# Ranking minibinder variants against a DUF86 domain-containing protein

The binder covers a mostly helical surface of its target, a DUF86 domain-containing protein. The site runs from a loop bearing alanine and proline, across a patch of nonpolar side chains bordered by arginine and glutamate, to a histidine and an aspartate in loops at its edge.

Target sequence: MSPDDRWRLQHMIEAAESAQNFIAGRQRADLNGDRMLVFAIVRAIEIVGEAASKISEETRSAHGAIPWKAIIGMRNRLVHAYFDIDASVVWATVTEELPALLGQLQALVAGD

Starting minibinder, 63 residues: GLSPRERAQQITTGRAFIWLALLAVKSSGGKDEDARQYFREVMDEFREHIGSEIVDELYREAQ

Here is the predicted structure of the unmutated complex.
Amino acid sequence: MSPDDRWRLQHMIEAAESAQNFIAGRQRADLNGDRMLVFAIVRAIEIVGEAASKISEETRSAHGAIPWKAIIGMRNRLVHAYFDIDASVVWATVTEELPALLGQLQALVAGD
Amino acid sequence: GLSPRERAQQITTGRAFIWLALLAVKSSGGKDEDARQYFREVMDEFREHIGSEIVDELYREAQ
Repeated sequence: MSPDDRWRLQHMIEAAESAQNFIAGRQRADLNGDRMLVFAIVRAIEIVGEAASKISEETRSAHGAIPWKAIIGMRNRLVHAYFDIDASVVWATVTEELPALLGQLQALVAGD
Repeated sequence: GLSPRERAQQITTGRAFIWLALLAVKSSGGKDEDARQYFREVMDEFREHIGSEIVDELYREAQ
């Protein structure tokens, strides 16, 4: 794996961890009234997808167990008609999806 | 060639991605074409990774 691809993987991990940190100690209902929190989470998710899109085809092909296309397109399910953000989907993304993805990314970086 | 551990991780990840892609479609009452397209793409990608039988089971669980 090239140094650039490793750096992009680290970027994905850091962005996903940021989203989890933003939501730490919060409740689902907090997303209804805190637009700044929602925008920060959505941006972190976009960074995950952007970093994934820049990883080389060689690295992506070598690690096909990771759902690269789904990760790259992940933001598309969060926003209805652009700027209409679904808080339930945002919450579930950070609490259900990102932990599972982080496990895979961390294992990849560790080389296990 | 995936190890049993890697395959289990794919299934866990697939459950989350499929459930959320479907939730987004349901949240729009099926009217958000981008959400519907994303759902189709997620289903197709995981069918390639873990097979149609498992993906169909994960879909049934998510409904």

The binder meets this surface mainly through helices 1 and 2. All structures here are predicted, and every outcome is computed from the modelled interface rather than measured. Each round makes one or more swaps in the baseline, the best design so far, and a swap carries forward only if its variant becomes the new baseline.

## Round 1: E45N

With E45N, in helix 2, computed binding goes down sharply. E45 lies against target P67 and K69 and hydrogen bonds to the backbone of W68, K69 and A70. Asparagine is shorter and uncharged, so it probably cannot hold that stretch of backbone, although the variant has no reliable pose in which to check.

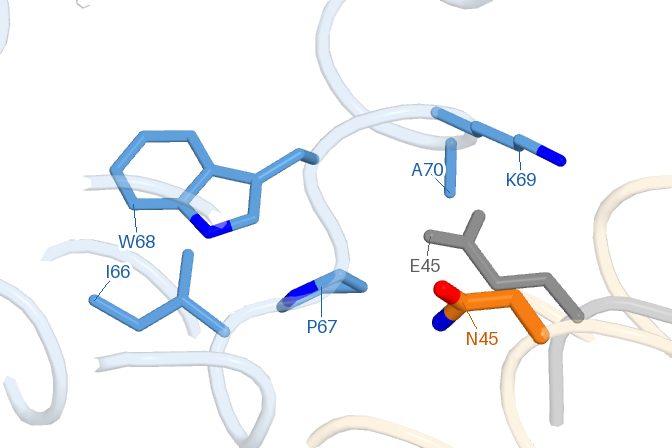
E45N beside target P67, W68, K69 and A70, with the old side chain in gray, the new one in orange and target residues in blue. These views use one predicted model apiece and draw its polar contacts as dashes; the text goes by what most predictions agree on, which may be fewer bonds.

## Round 2: Y38F

Y38F, also in helix 2, is expected to hurt badly. Y38 rests on target A70, G73, M74 and R77, with hydrogen bonds to R77 and the A70 backbone. Phenylalanine lacks only the hydroxyl, yet the variant cannot be placed with confidence, suggesting that this group helps anchor the ring.

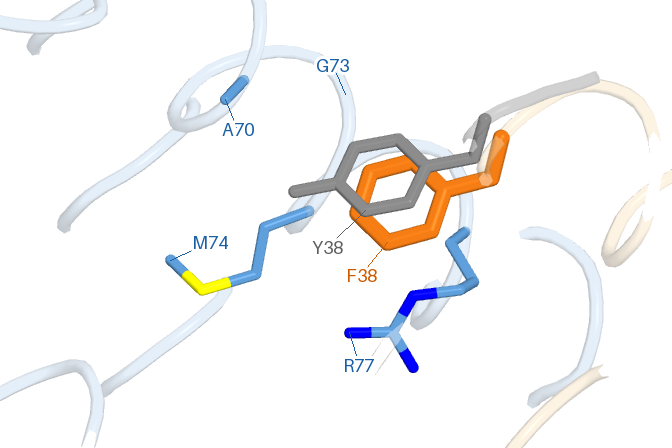
Y38F with target A70, G73, M74 and R77.

## Round 3: Q9F

Computed binding falls steeply with Q9F, in helix 1. Q9 only grazes target G103 and Q104, and the variant's placement is uncertain. Such light contacts do not explain so large a loss.

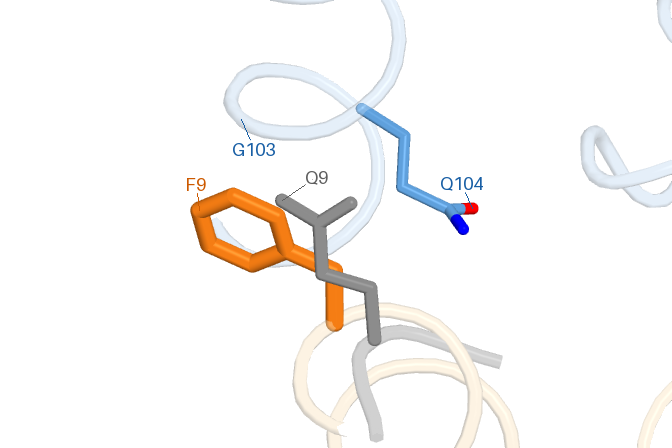
Q9F near target G103 and Q104.

## Round 4: F17M/W19I

The helix 1 pair F17M/W19I takes computed binding far down. F17 sits among target P67, A70, I71, M74 and E97, while W19 leans on A92. No dependable pose emerges for the variant. Losing broad aromatic surfaces may loosen the fit, but neither swap can be blamed alone.

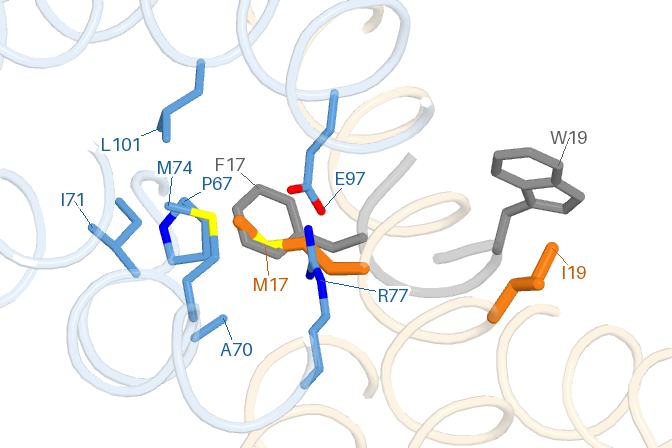
F17M/W19I, with target residues including P67, A70, I71, M74 and E97.

## Round 5: S27A

S27A, in helix 1, lowers computed binding. The serine hydroxyl hydrogen bonds to target D86, and alanine has no equivalent group. That missing bond is a likely cause, though the new complex is too uncertain to confirm it.

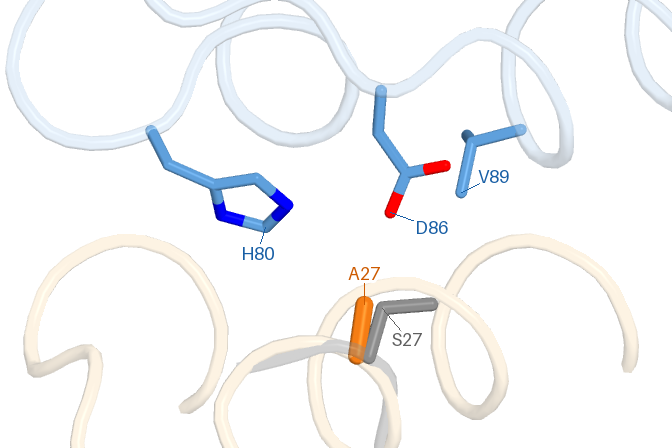
S27A laid onto the baseline pose, beside target H80, D86 and V89.

## Round 6: Q9T/D32L

Together, Q9T/D32L are expected to hurt a great deal. Q9 makes only glancing contact from helix 1, while D32, in a binder loop, hydrogen bonds to target H80. A leucine side chain cannot make that bond, but the variant lacks a trustworthy pose and the effects of the swaps cannot be separated.

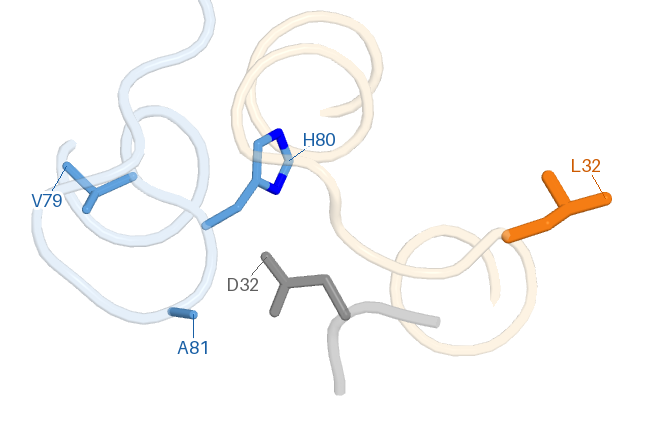
D32L laid onto the baseline pose, beside target V79, H80 and A81.

## Round 7: A24Q

Computed binding goes down with A24Q, in helix 1. The small alanine fits against target R77. Glutamine may be too bulky for that close approach, though the prediction does not settle where this variant sits.

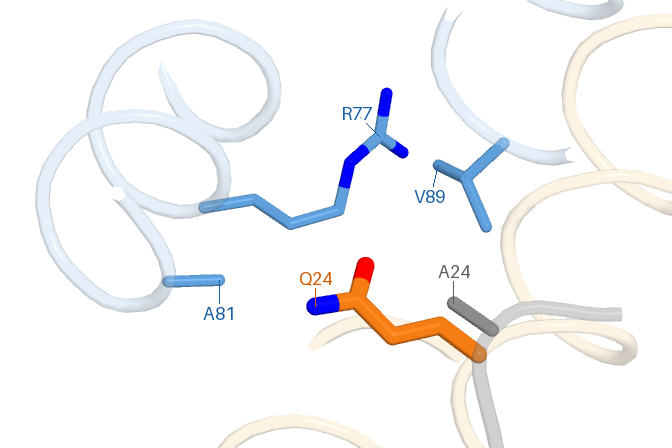
A24Q with target R77, A81 and V89.

## Round 8: F17Y

F17Y, in helix 1, is expected to hurt. It adds a hydroxyl to the ring lying in the largely nonpolar patch around target A70, I71 and M74. No reliable pose results, but the extra bulk or the cost of burying a polar group could account for the drop.

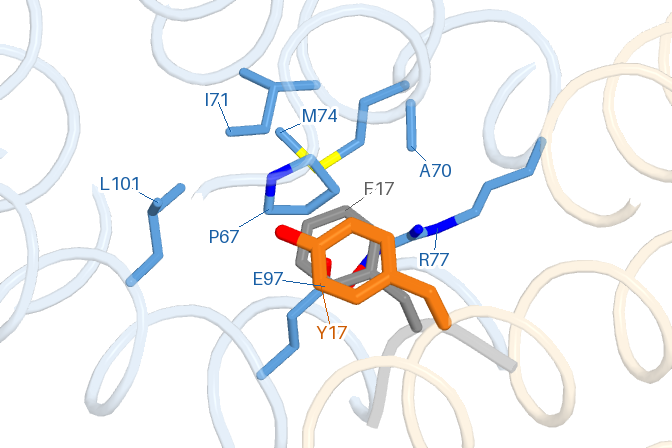
F17Y among target residues including P67, A70, I71, M74 and E97.

## Round 9: H49I

With H49I, in helix 2, computed binding goes up sharply, and the variant becomes the baseline. H49 touches target P67 and hydrogen bonds to the G64 backbone. Isoleucine gives up that bond and lies against both A65 and P67, suggesting that this loop rewards nonpolar coverage. Elsewhere, binder Q10 gains a hydrogen bond to target Q104.

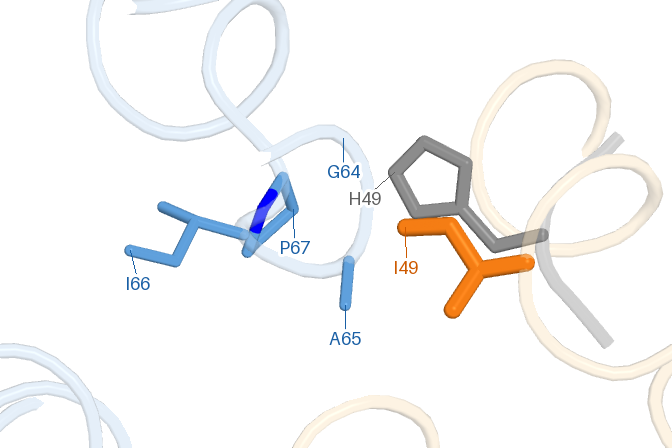
H49I beside target G64, A65, I66 and P67.

## Round 10: Y38F

Y38F, now made alongside I49, again cuts computed binding heavily. The helix 2 ring keeps contact with target A70 and G73 but loses M74, R77 and the hydrogen bond to the A70 backbone. As in round 2, the hydroxyl appears to keep the whole ring seated.

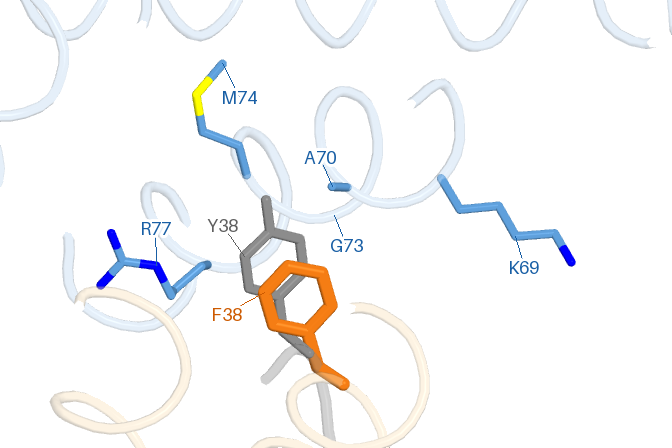
Y38F with target K69, A70, G73, M74 and R77.

## Round 11: I49V

A large fall in computed binding follows I49V, in helix 2. Valine, one carbon smaller, still meets target A65 but no longer reaches P67, and binder Q10 loses its bond to target Q104. Nonpolar character apparently needs enough reach to be useful here.

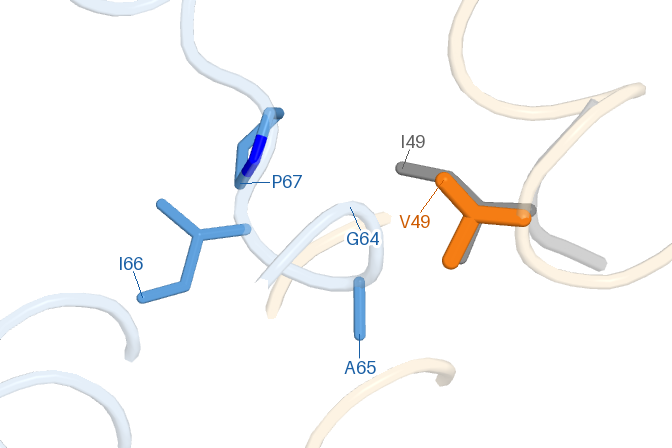
I49V next to target G64, A65, I66 and P67.

## Round 12: T13Y

T13Y, in helix 1, is expected to hurt severely. The compact threonine sits against target Q104. Tyrosine may be too large for the space, an inference that the variant's uncertain placement leaves open.

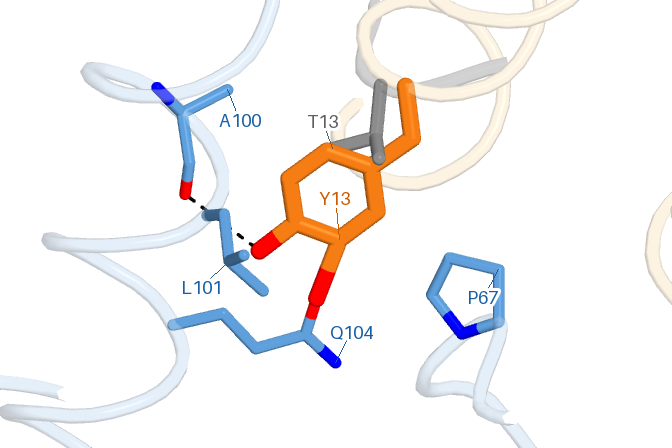
T13Y with target P67, A100, L101 and Q104.

## Round 13: I49T

I49T sends computed binding far below the baseline. Where isoleucine covers target A65 and P67 from helix 2, threonine only brushes G64 and A65. Binder Q10 also loses its bond to target Q104, and binder L20 comes away from target R77 and A92. A short, polar side chain seems poorly matched to this loop.

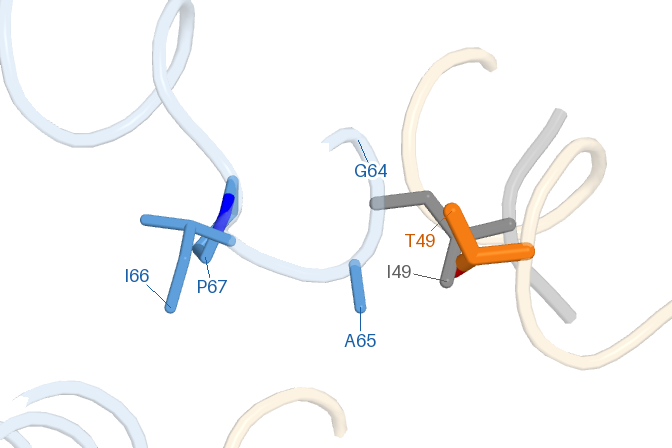
I49T alongside target G64, A65, I66 and P67.

## Round 14: L20V

L20V, in helix 1, is expected to help and joins H49I in the baseline. Leucine contacts target R77, V89, A92, T93 and E97. Valine keeps only A92 and E97, while binder A16 gains contact with target E96. The smaller side chain may let the helix settle differently, but the contacts alone do not explain the gain.

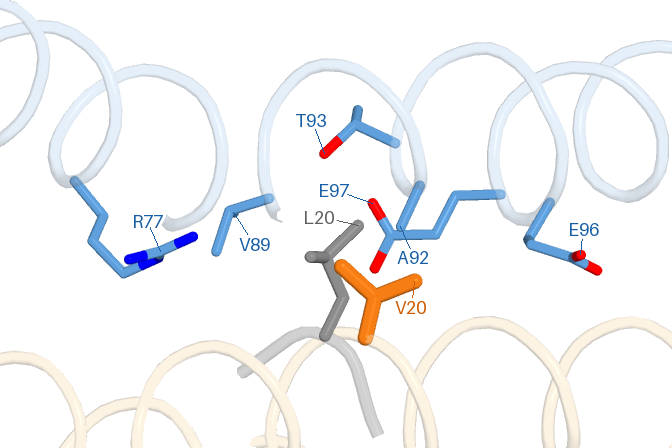
L20V with target R77, V89, A92, T93, E96 and E97.

## Round 15: Q10A/W19R

Computed binding goes up with Q10A/W19R, both in helix 1, and the pair carries forward. Q10 rests on target A65, whereas alanine scarcely reaches A65 or Q104. W19 lies against target A92 and E96; arginine leaves A92 and forms a salt bridge with E96. Binder L2 also picks up target A65, and binder T13 hydrogen bonds to the target's A100 backbone. Charge pairing plausibly contributes, but neither swap is tested alone.

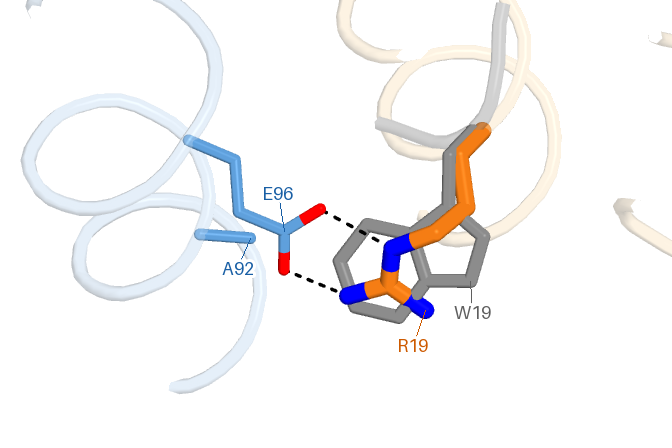
W19R beside target A92 and E96.

## Round 16: F17R

F17R, in helix 1, brings computed binding down steeply. Arginine retains the ring's contacts with target A70, M74 and E97 and even adds a salt bridge to E97, so lost contacts are no explanation. Placing a charge against this mostly nonpolar patch probably costs more than the bridge returns.

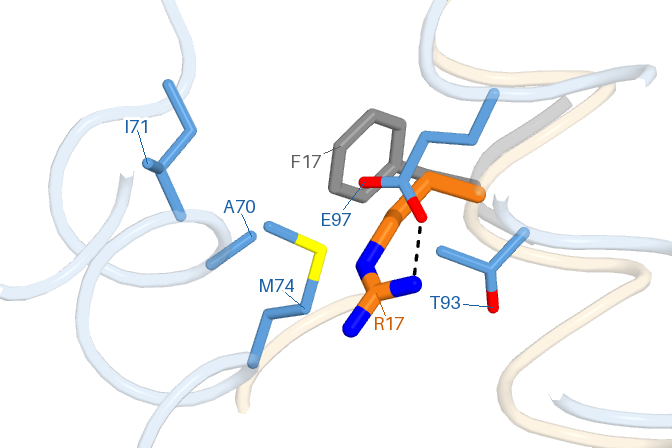
F17R with target A70, I71, M74, T93 and E97.

## The final design

The best design is the round 15 variant, which carries Q10A/W19R/L20V/H49I. Its computed binding is far above that of the start, and its interface is predicted with confidence.

Final sequence: GLSPRERAQAITTGRAFIRVALLAVKSSGGKDEDARQYFREVMDEFREIIGSEIVDELYREAQ

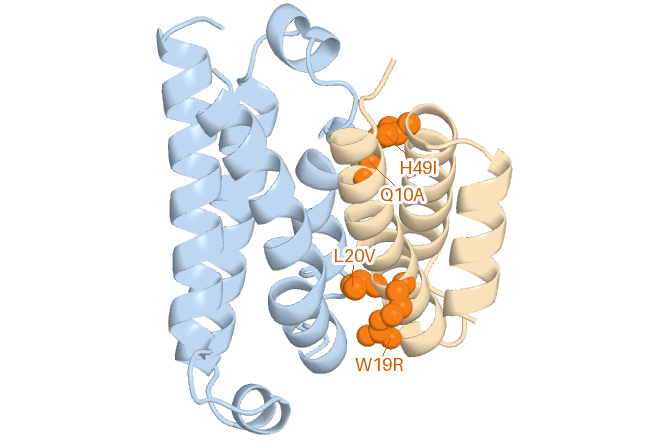
The whole final complex, with the target in pale blue, the binder in pale orange and side chains that differ from the start as orange spheres.

## What this target wants from a binder

On helix 2, the predictions favor polar groups that hold the target's backbone: glutamate at 45 for W68, K69 and A70, and tyrosine at 38 for A70. Position 49 does best with isoleucine, which is nonpolar and long enough to span target A65 and P67. Histidine, valine and threonine all rank far lower.

On helix 1, they favor phenylalanine at 17 against target A70 and M74, compact residues at 13, 20 and 24, and a serine at 27 that bonds to target D86. Arginine at 19, facing target E96, is supported only together with alanine at 10. The case for keeping loop residue D32 beside target H80 likewise rests on a paired swap.

The predictions argue against trimming the hydrogen-bonding groups at 27, 38 and 45, adding bulk at 9, 13 or 24, and putting a hydroxyl or a charge at 17, even a charge that makes a salt bridge.